# Designing a minibinder against a Sutterella DUF1840 domain-containing protein

Target sequence: MALVQFSCVATGPFIAFKETVERIFKAINEPFHDKGGFMAEDLPDVLRRLDEAAAADKAKAAKLEEEREKRLREGSYENEIRMLEAEREDEEKKKNREDSIRLYQRMVPLQDMIRRAIKHKKPIMWTTLGR

Starting binder sequence: SKEDREFAEDVREVLEIYARLLKEQVGKYFSVKEKVATGAYGPLSEAEAEEKIRQAALNLQQFLFSLGLLLEDLGLIIRNHIKSKQ

Co-folded model of the target and the binder:
């Protein structure tokens, strides 16, 4: 299990599993290397890309919830109960598999770090730690 | 099994990295408070002193949020390892 630590002189560090960081970088079309950095002047573009990817993932989650509520409104009372029970069973299976935290939530610490780094005009650097 | 021992060692290594970083961030927070209190930054207005402490607290808070996400992921990884043995 490898960890990635992001550092900035203006902030506290952000640390996550390498697989999580790779998912974030893929979502913003940023190549990931075990060690790297964002120059201060590049951070506004990185933040914009993170905000867009987070908004897209958040909108997807909201659409899925809206579709669930629509099905509940349109069903009969008995069918609504059966649908709720089936959805609860599916939700339990998803929780057991990884659906409890979405990508947009995992981006929040990095977005916060970048906002502070922009304000203080400081670069961000990262390195991979552990085995 | 050998696989179980290697997994436990990997988990231990992650927790040791975490403990070291947490100790460092807590130490940095209290160092800033000490330096403000003793005048080690030189003369500071009340507003400047408050801002330094606020930034130090925010740094620690952001690290703790990052850590919460890491621990939740570690819990999922451990659970998945246990399930693979069933």

All structures here, and all gains, losses and neutral effects, are computed rather than measured.

## Trial 1

In binder helix 2, Gln62 hydrogen-bonds to target Arg116, Leu70 and Leu74 pack against target Phe17, and Leu76 grazes target Ser100. What happens with tryptophan, glycine, arginine and serine in their respective places?

Prediction: A large loss. The binder cannot be placed reliably, so contacts cannot explain it.

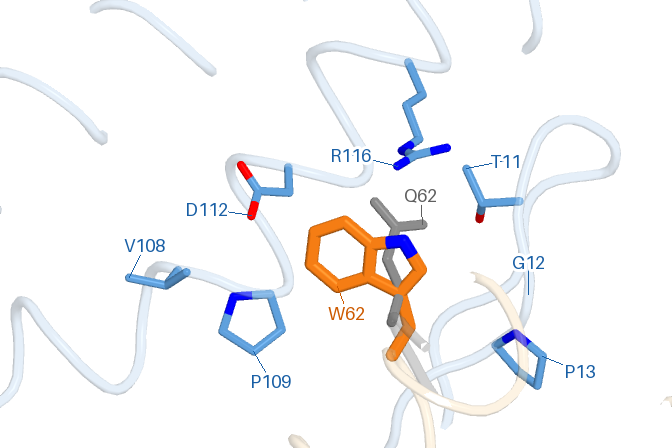
Tryptophan in place of Gln62 near target Pro109 and Arg116, with the old side chain gray, the new orange and target residues blue. Here and below, any dashes link polar atoms that lie close in one sampled model; the description keeps to bonds found in a majority of the models.

## Trial 2

Lys83, late in helix 2, hydrogen-bonds to the backbone of target Asn96. What does arginine do in its place?

Prediction: The change is computed to be neutral. Arginine only brushes Asn96, suggesting the bond matters little.

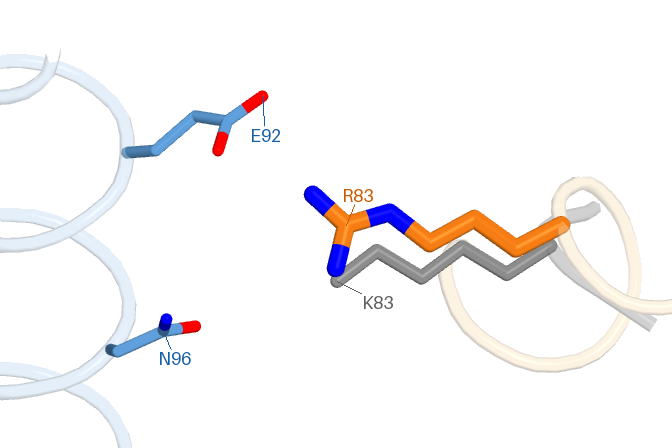
Arginine in place of Lys83, with target Glu92 and Asn96.

## Trial 3

Gln25 in helix 1 rests against target Pro13. How does glutamate fare in its place?

Prediction: Predicted binding is essentially unchanged. The similarly shaped glutamate still meets Pro13, though helix 1 sheds some other contacts.

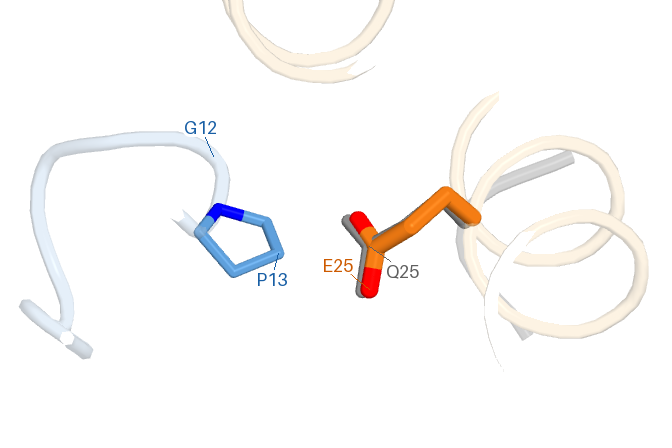
Glutamate in place of Gln25, with target Gly12 and Pro13.

## Trial 4

What about tyrosine in place of Gln62 and glutamate in place of Lys83, which hydrogen-bond to target Arg116 and Asn96, respectively?

Prediction: Predicted affinity falls sharply. Tyrosine lies against target Asp112 and Arg116 without the hydrogen bond, and glutamate finds no lasting partner. The ring may fit poorly, but neither change is isolated.

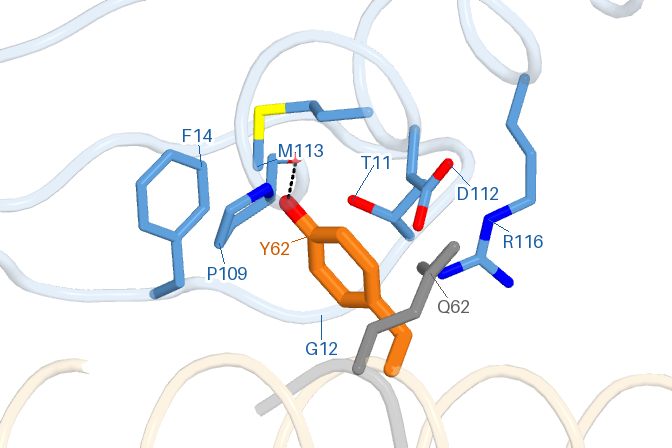
Tyrosine in place of Gln62, with target Asp112 and Arg116.

## Trial 5

Leu58 in helix 2 skims target Arg116, to which Gln62 hydrogen-bonds. What follows from glutamate in place of both?

Prediction: The pair is computed to be unfavorable. Both form salt bridges with Arg116, while binder Gln55 loses its bond to it. The new bridges may not repay the cost of stripping water from two charges.

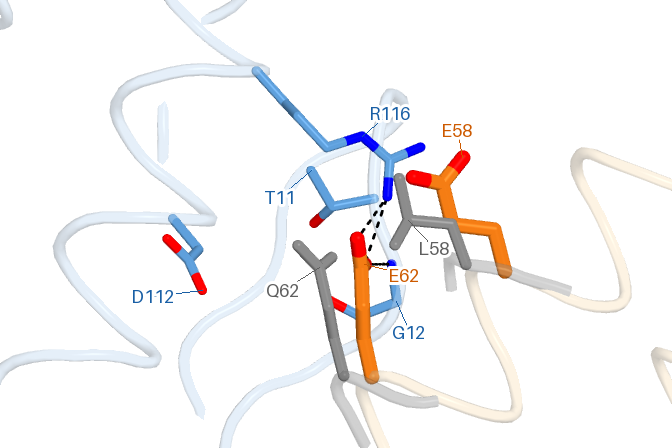
Glutamates in place of Leu58 and Gln62, with target Arg116.

## Trial 6

Leu74 sits against Phe17 on a target strand. How does tyrosine do in its place?

Prediction: It is predicted to be strongly deleterious. Tyrosine touches target Met1 and Phe17, but binder Val14 loses Phe17. The larger ring may crowd helix 1 away.

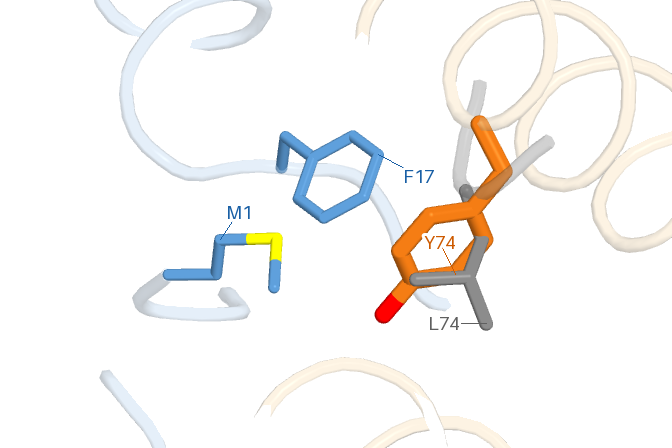
Tyrosine in place of Leu74, with target Met1 and Phe17.

## Trial 7

Along helix 2, Asn59 hydrogen-bonds to target Gly12 and Arg116, Gln62 bonds to Arg116, and Phe63 and Leu69 touch target Pro13 and Pro109, respectively. What if phenylalanine, glutamate, tyrosine and isoleucine take their places, in that order?

Prediction: Predicted binding is much weaker. Packing expands and Glu62 pairs with Arg116, but the hydrogen bonds from binder positions 55, 59 and 66 vanish, a plausible cause.

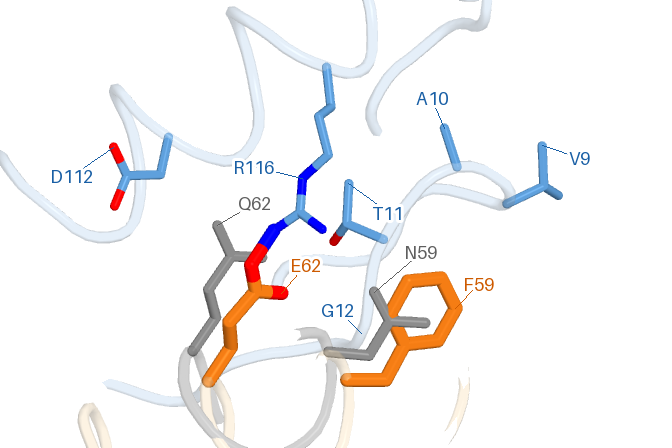
Phenylalanine in place of Asn59 and glutamate in place of Gln62, with target Thr11, Gly12 and Arg116.

## Trial 8

Leu58 and Asn59 meet target Arg116, Phe63 meets target Pro13, and Leu70 covers target Leu3, Ala16 and Phe17. What about arginine, leucine, tyrosine and tyrosine in their respective places?

Prediction: A large predicted loss. Arg58 brings positive charge near Arg116, Leu59 cannot form asparagine's hydrogen bonds, and Tyr70 loses Leu3 and Phe17. Any of these could contribute.

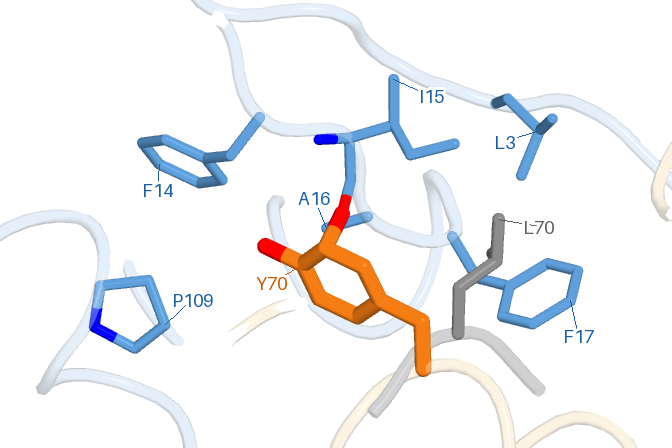
Tyrosine in place of Leu70, with target Ile15, Ala16 and Phe17.

## Trial 9

What does glutamate alone do in place of Leu70, against target Leu3, Ala16 and Phe17?

Prediction: It is predicted to be neutral. Glutamate packs along target Ile15 to Phe17 and hydrogen-bonds to the Phe17 backbone, while binder Tyr18 reaches Leu3. These contacts may offset those lost.

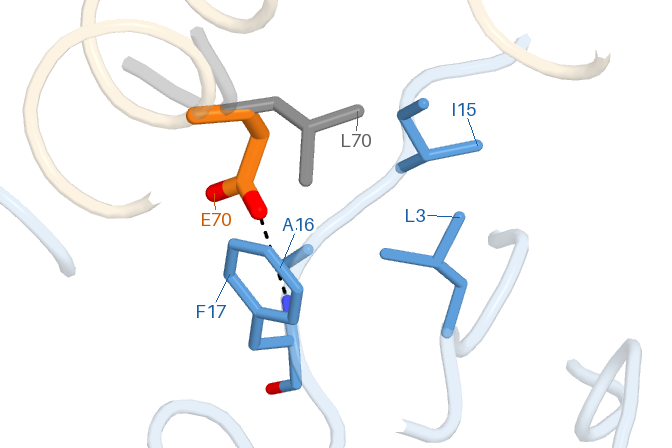
Glutamate in place of Leu70, with target Ile15, Ala16 and Phe17.

## Trial 10

Leu76 makes glancing contact with target Ser100. How does isoleucine fare in its place?

Prediction: Predicted affinity holds steady. Isoleucine only grazes target Asp99 and Ser100, so the position seems peripheral.

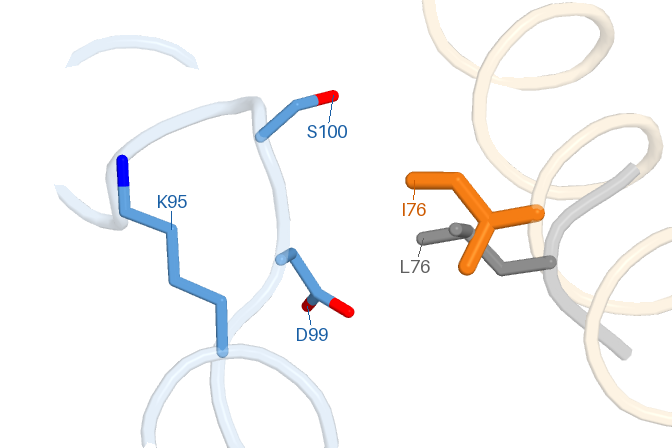
Isoleucine in place of Leu76, with target Asp99 and Ser100.

## Trial 11

Gln55 hydrogen-bonds to target Arg116, and Leu69 touches target Pro109. What about glutamate in place of Gln55 and phenylalanine in place of Leu69?

Prediction: A predicted gain, making this the best design so far. Glu55 forms a salt bridge with Arg116 and a hydrogen bond with target His120. Phe69 spreads across target Ile101, Gln105, Arg106 and Pro109. Either charge pairing or broader packing could be responsible.

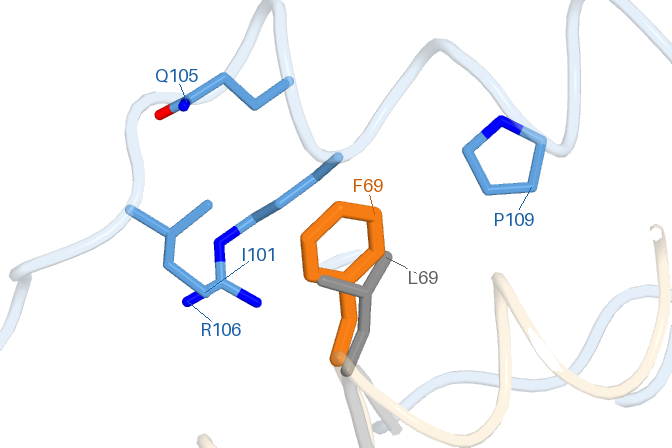
Phenylalanine in place of Leu69, with target Ile101, Gln105, Arg106 and Pro109.

## Trial 12

In the best design so far, Gln25 touches target Pro13, Gln62 bonds to target Gly12 and Arg116, Leu76 meets target Glu98, and Arg79 skims target Arg97. What if tyrosine, glutamate, methionine and asparagine take their respective places?

Prediction: The set is computed to be highly unfavorable. Tyr25 and Met76 keep their partners, Glu62 gains a salt bridge with Arg116 but loses target Met113, and Asn79 has no stable contact. These shifts do not clearly explain the drop.

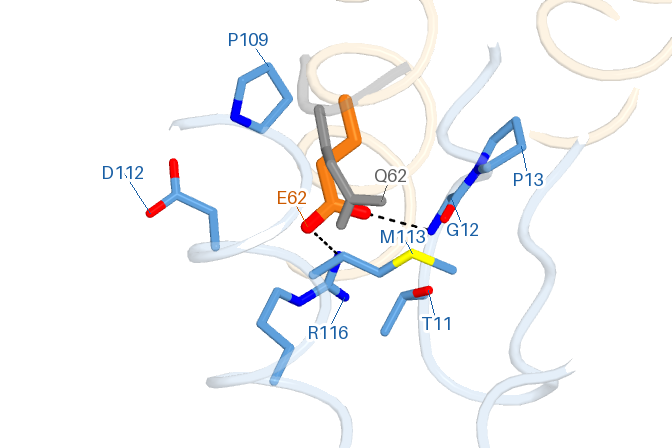
Glutamate in place of Gln62, with target Gly12, Met113 and Arg116.

## Trial 13

Gln62 spans target Gly12, Met113 and Arg116, while Leu74 meets target Phe17. How do asparagine in place of Gln62 and valine in place of Leu74 fare?

Prediction: Predicted binding is weaker. Valine retains Phe17, but asparagine trades glutamine's partners for target Pro109. It may be too short to span the site, though valine could also contribute.

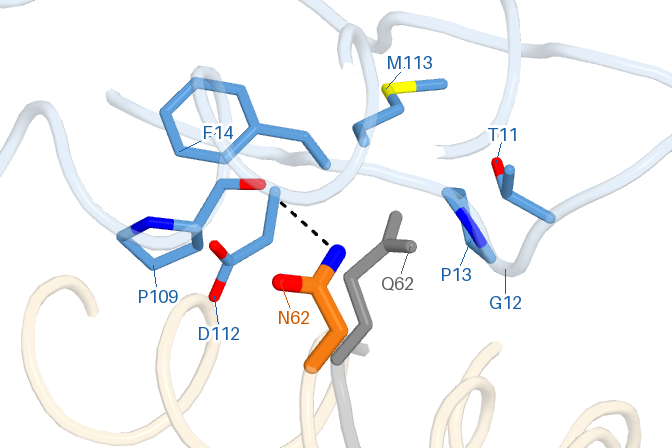
Asparagine in place of Gln62, with target Gly12, Pro109 and Met113.

## Trial 14

Phe65 in helix 2 lies against Val108 and Pro109 on a target helix. What does glutamine do in its place?

Prediction: The change is predicted to be beneficial and is carried forward. Glutamine keeps only Pro109, and binder Asn59 loses target Gly12, so contacts do not explain the gain.

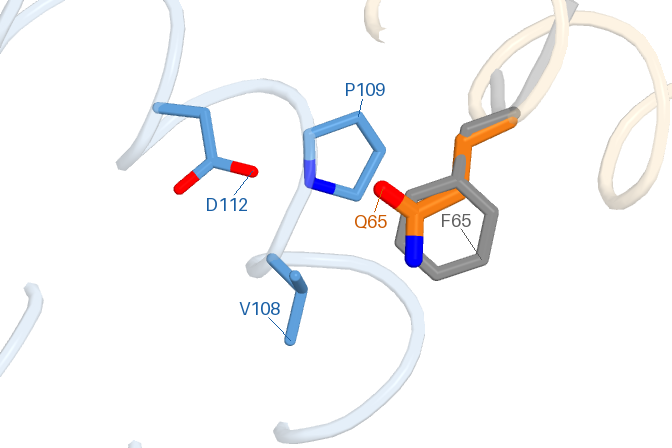
Glutamine in place of Phe65, with target Val108 and Pro109.

## Trial 15

Glu55 now pairs with target Arg116 and Lys119 and hydrogen-bonds to target His120. What about arginine in its place?

Prediction: Predicted affinity falls. Those bonds disappear and arginine sits near Arg116, probably turning attraction into repulsion.

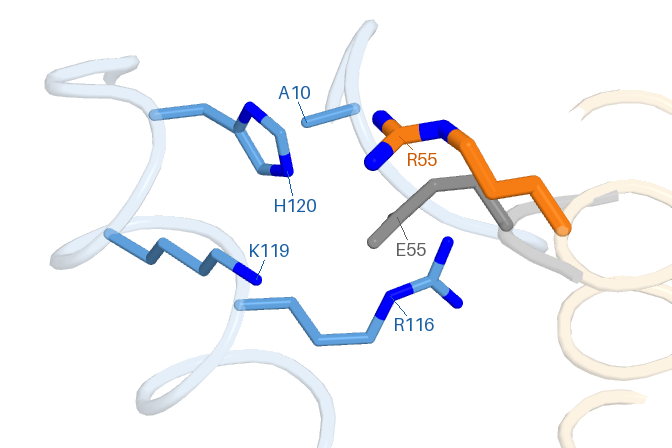
Arginine in place of Glu55, with target Arg116, Lys119 and His120.

## Trial 16

Phe69 covers target Ile101, Gln105, Arg106 and Pro109. How does serine fare in its place?

Prediction: Serine is predicted to be deleterious. It scarcely reaches Pro109, suggesting that the ring's broad packing matters.

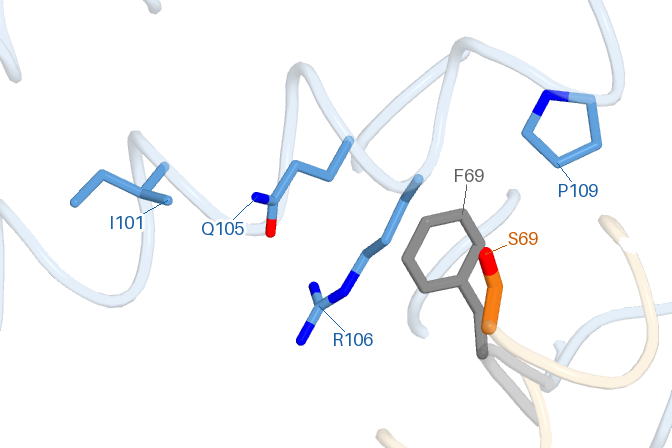
Serine in place of Phe69, with target Ile101, Gln105, Arg106 and Pro109.

## Trial 17

Leu58 grazes target Arg116, Leu70 lines target Ile15 to Phe17, Leu76 lacks a steady partner, and Ile77 touches target Met1 and Phe17. What about glutamate, alanine, glutamate and lysine in their respective places?

Prediction: Predicted affinity rises, and all four changes are kept. Lys77 preserves isoleucine's packing and adds a salt bridge with target Glu19, while the other three make little or no contact. Binder Glu55 loses Arg116 and His120, but Gln62 bonds to Arg116. The new bridge may help, though no variant isolates it.

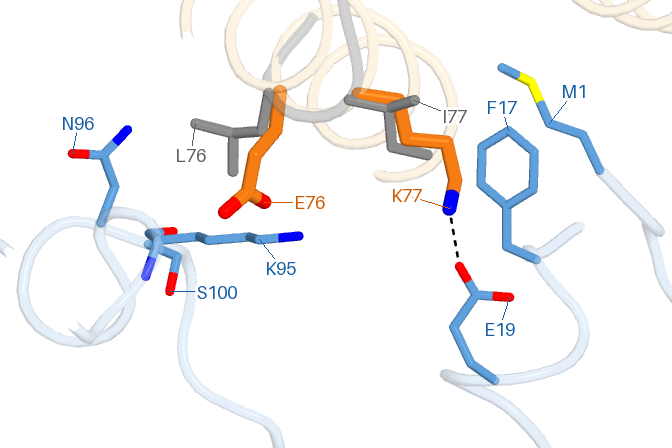
Lysine in place of Ile77 and glutamate in place of Leu76, with target Met1, Phe17 and Glu19.

## Trial 18

In helix 2, Arg54 has no lasting partner, Glu55 pairs with target Lys119, Gln62 bonds to target Gly12, Pro13 and Arg116, and Leu67 brushes target Ile15. What if leucine, arginine, arginine and phenylalanine take their respective places?

Prediction: A predicted loss. Arg55 sits near the like-charged Arg116, Arg62 exchanges glutamine's hydrogen bonds for one to target Thr11, and the other two make no steady contact. Trial 15 suggests Arg55 is partly responsible.

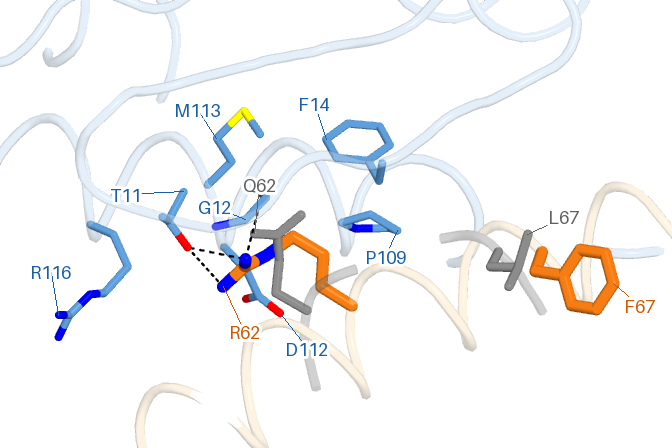
Arginine in place of Gln62 and phenylalanine in place of Leu67, with target Thr11, Phe14 and Pro109.

## What this target wants from a binder

The best design comes from trial 17, includes the changes from trials 11 and 14, and is predicted to bind far more strongly than the start.

Final binder sequence: SKEDREFAEDVREVLEIYARLLKEQVGKYFSVKEKVATGAYGPLSEAEAEEKIREAAENLQQFLQSLGFALEDLGEKIRNHIKSKQ

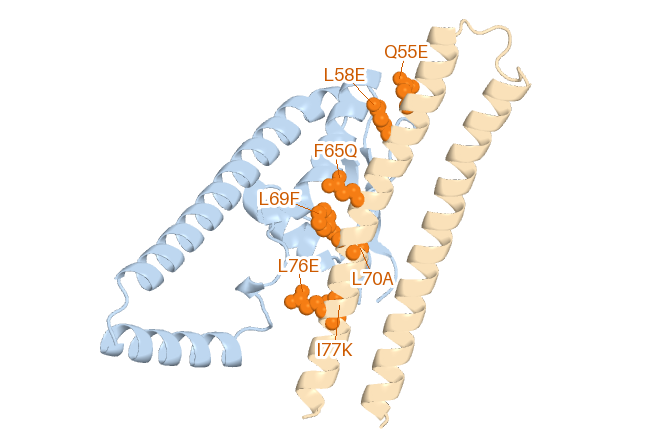
The final complex, with the target pale blue, the binder pale orange and changed side chains as orange spheres.

The predictions favor phenylalanine at binder position 69, against target Ile101, Gln105, Arg106 and Pro109, and glutamine over phenylalanine at 65. They favor glutamate at 55, facing the target's positive Arg116 and Lys119, and, less certainly, lysine at 77 near target Glu19.

They also favor keeping Asn59 and Gln62 hydrogen-bonded to target Arg116, although neither was changed alone. Leu74 on target Phe17 and helix 1's nonpolar Val14, Ile17 and Leu21 pack against the target's strands, while binder Asp73 pairs with target Arg106. Positions 25, 70, 76 and 83 tolerate at least some substitution.

The predictions argue against arginine at 55, serine at 69 and tyrosine at 74, and every design replacing Gln62 is computed to be unfavorable.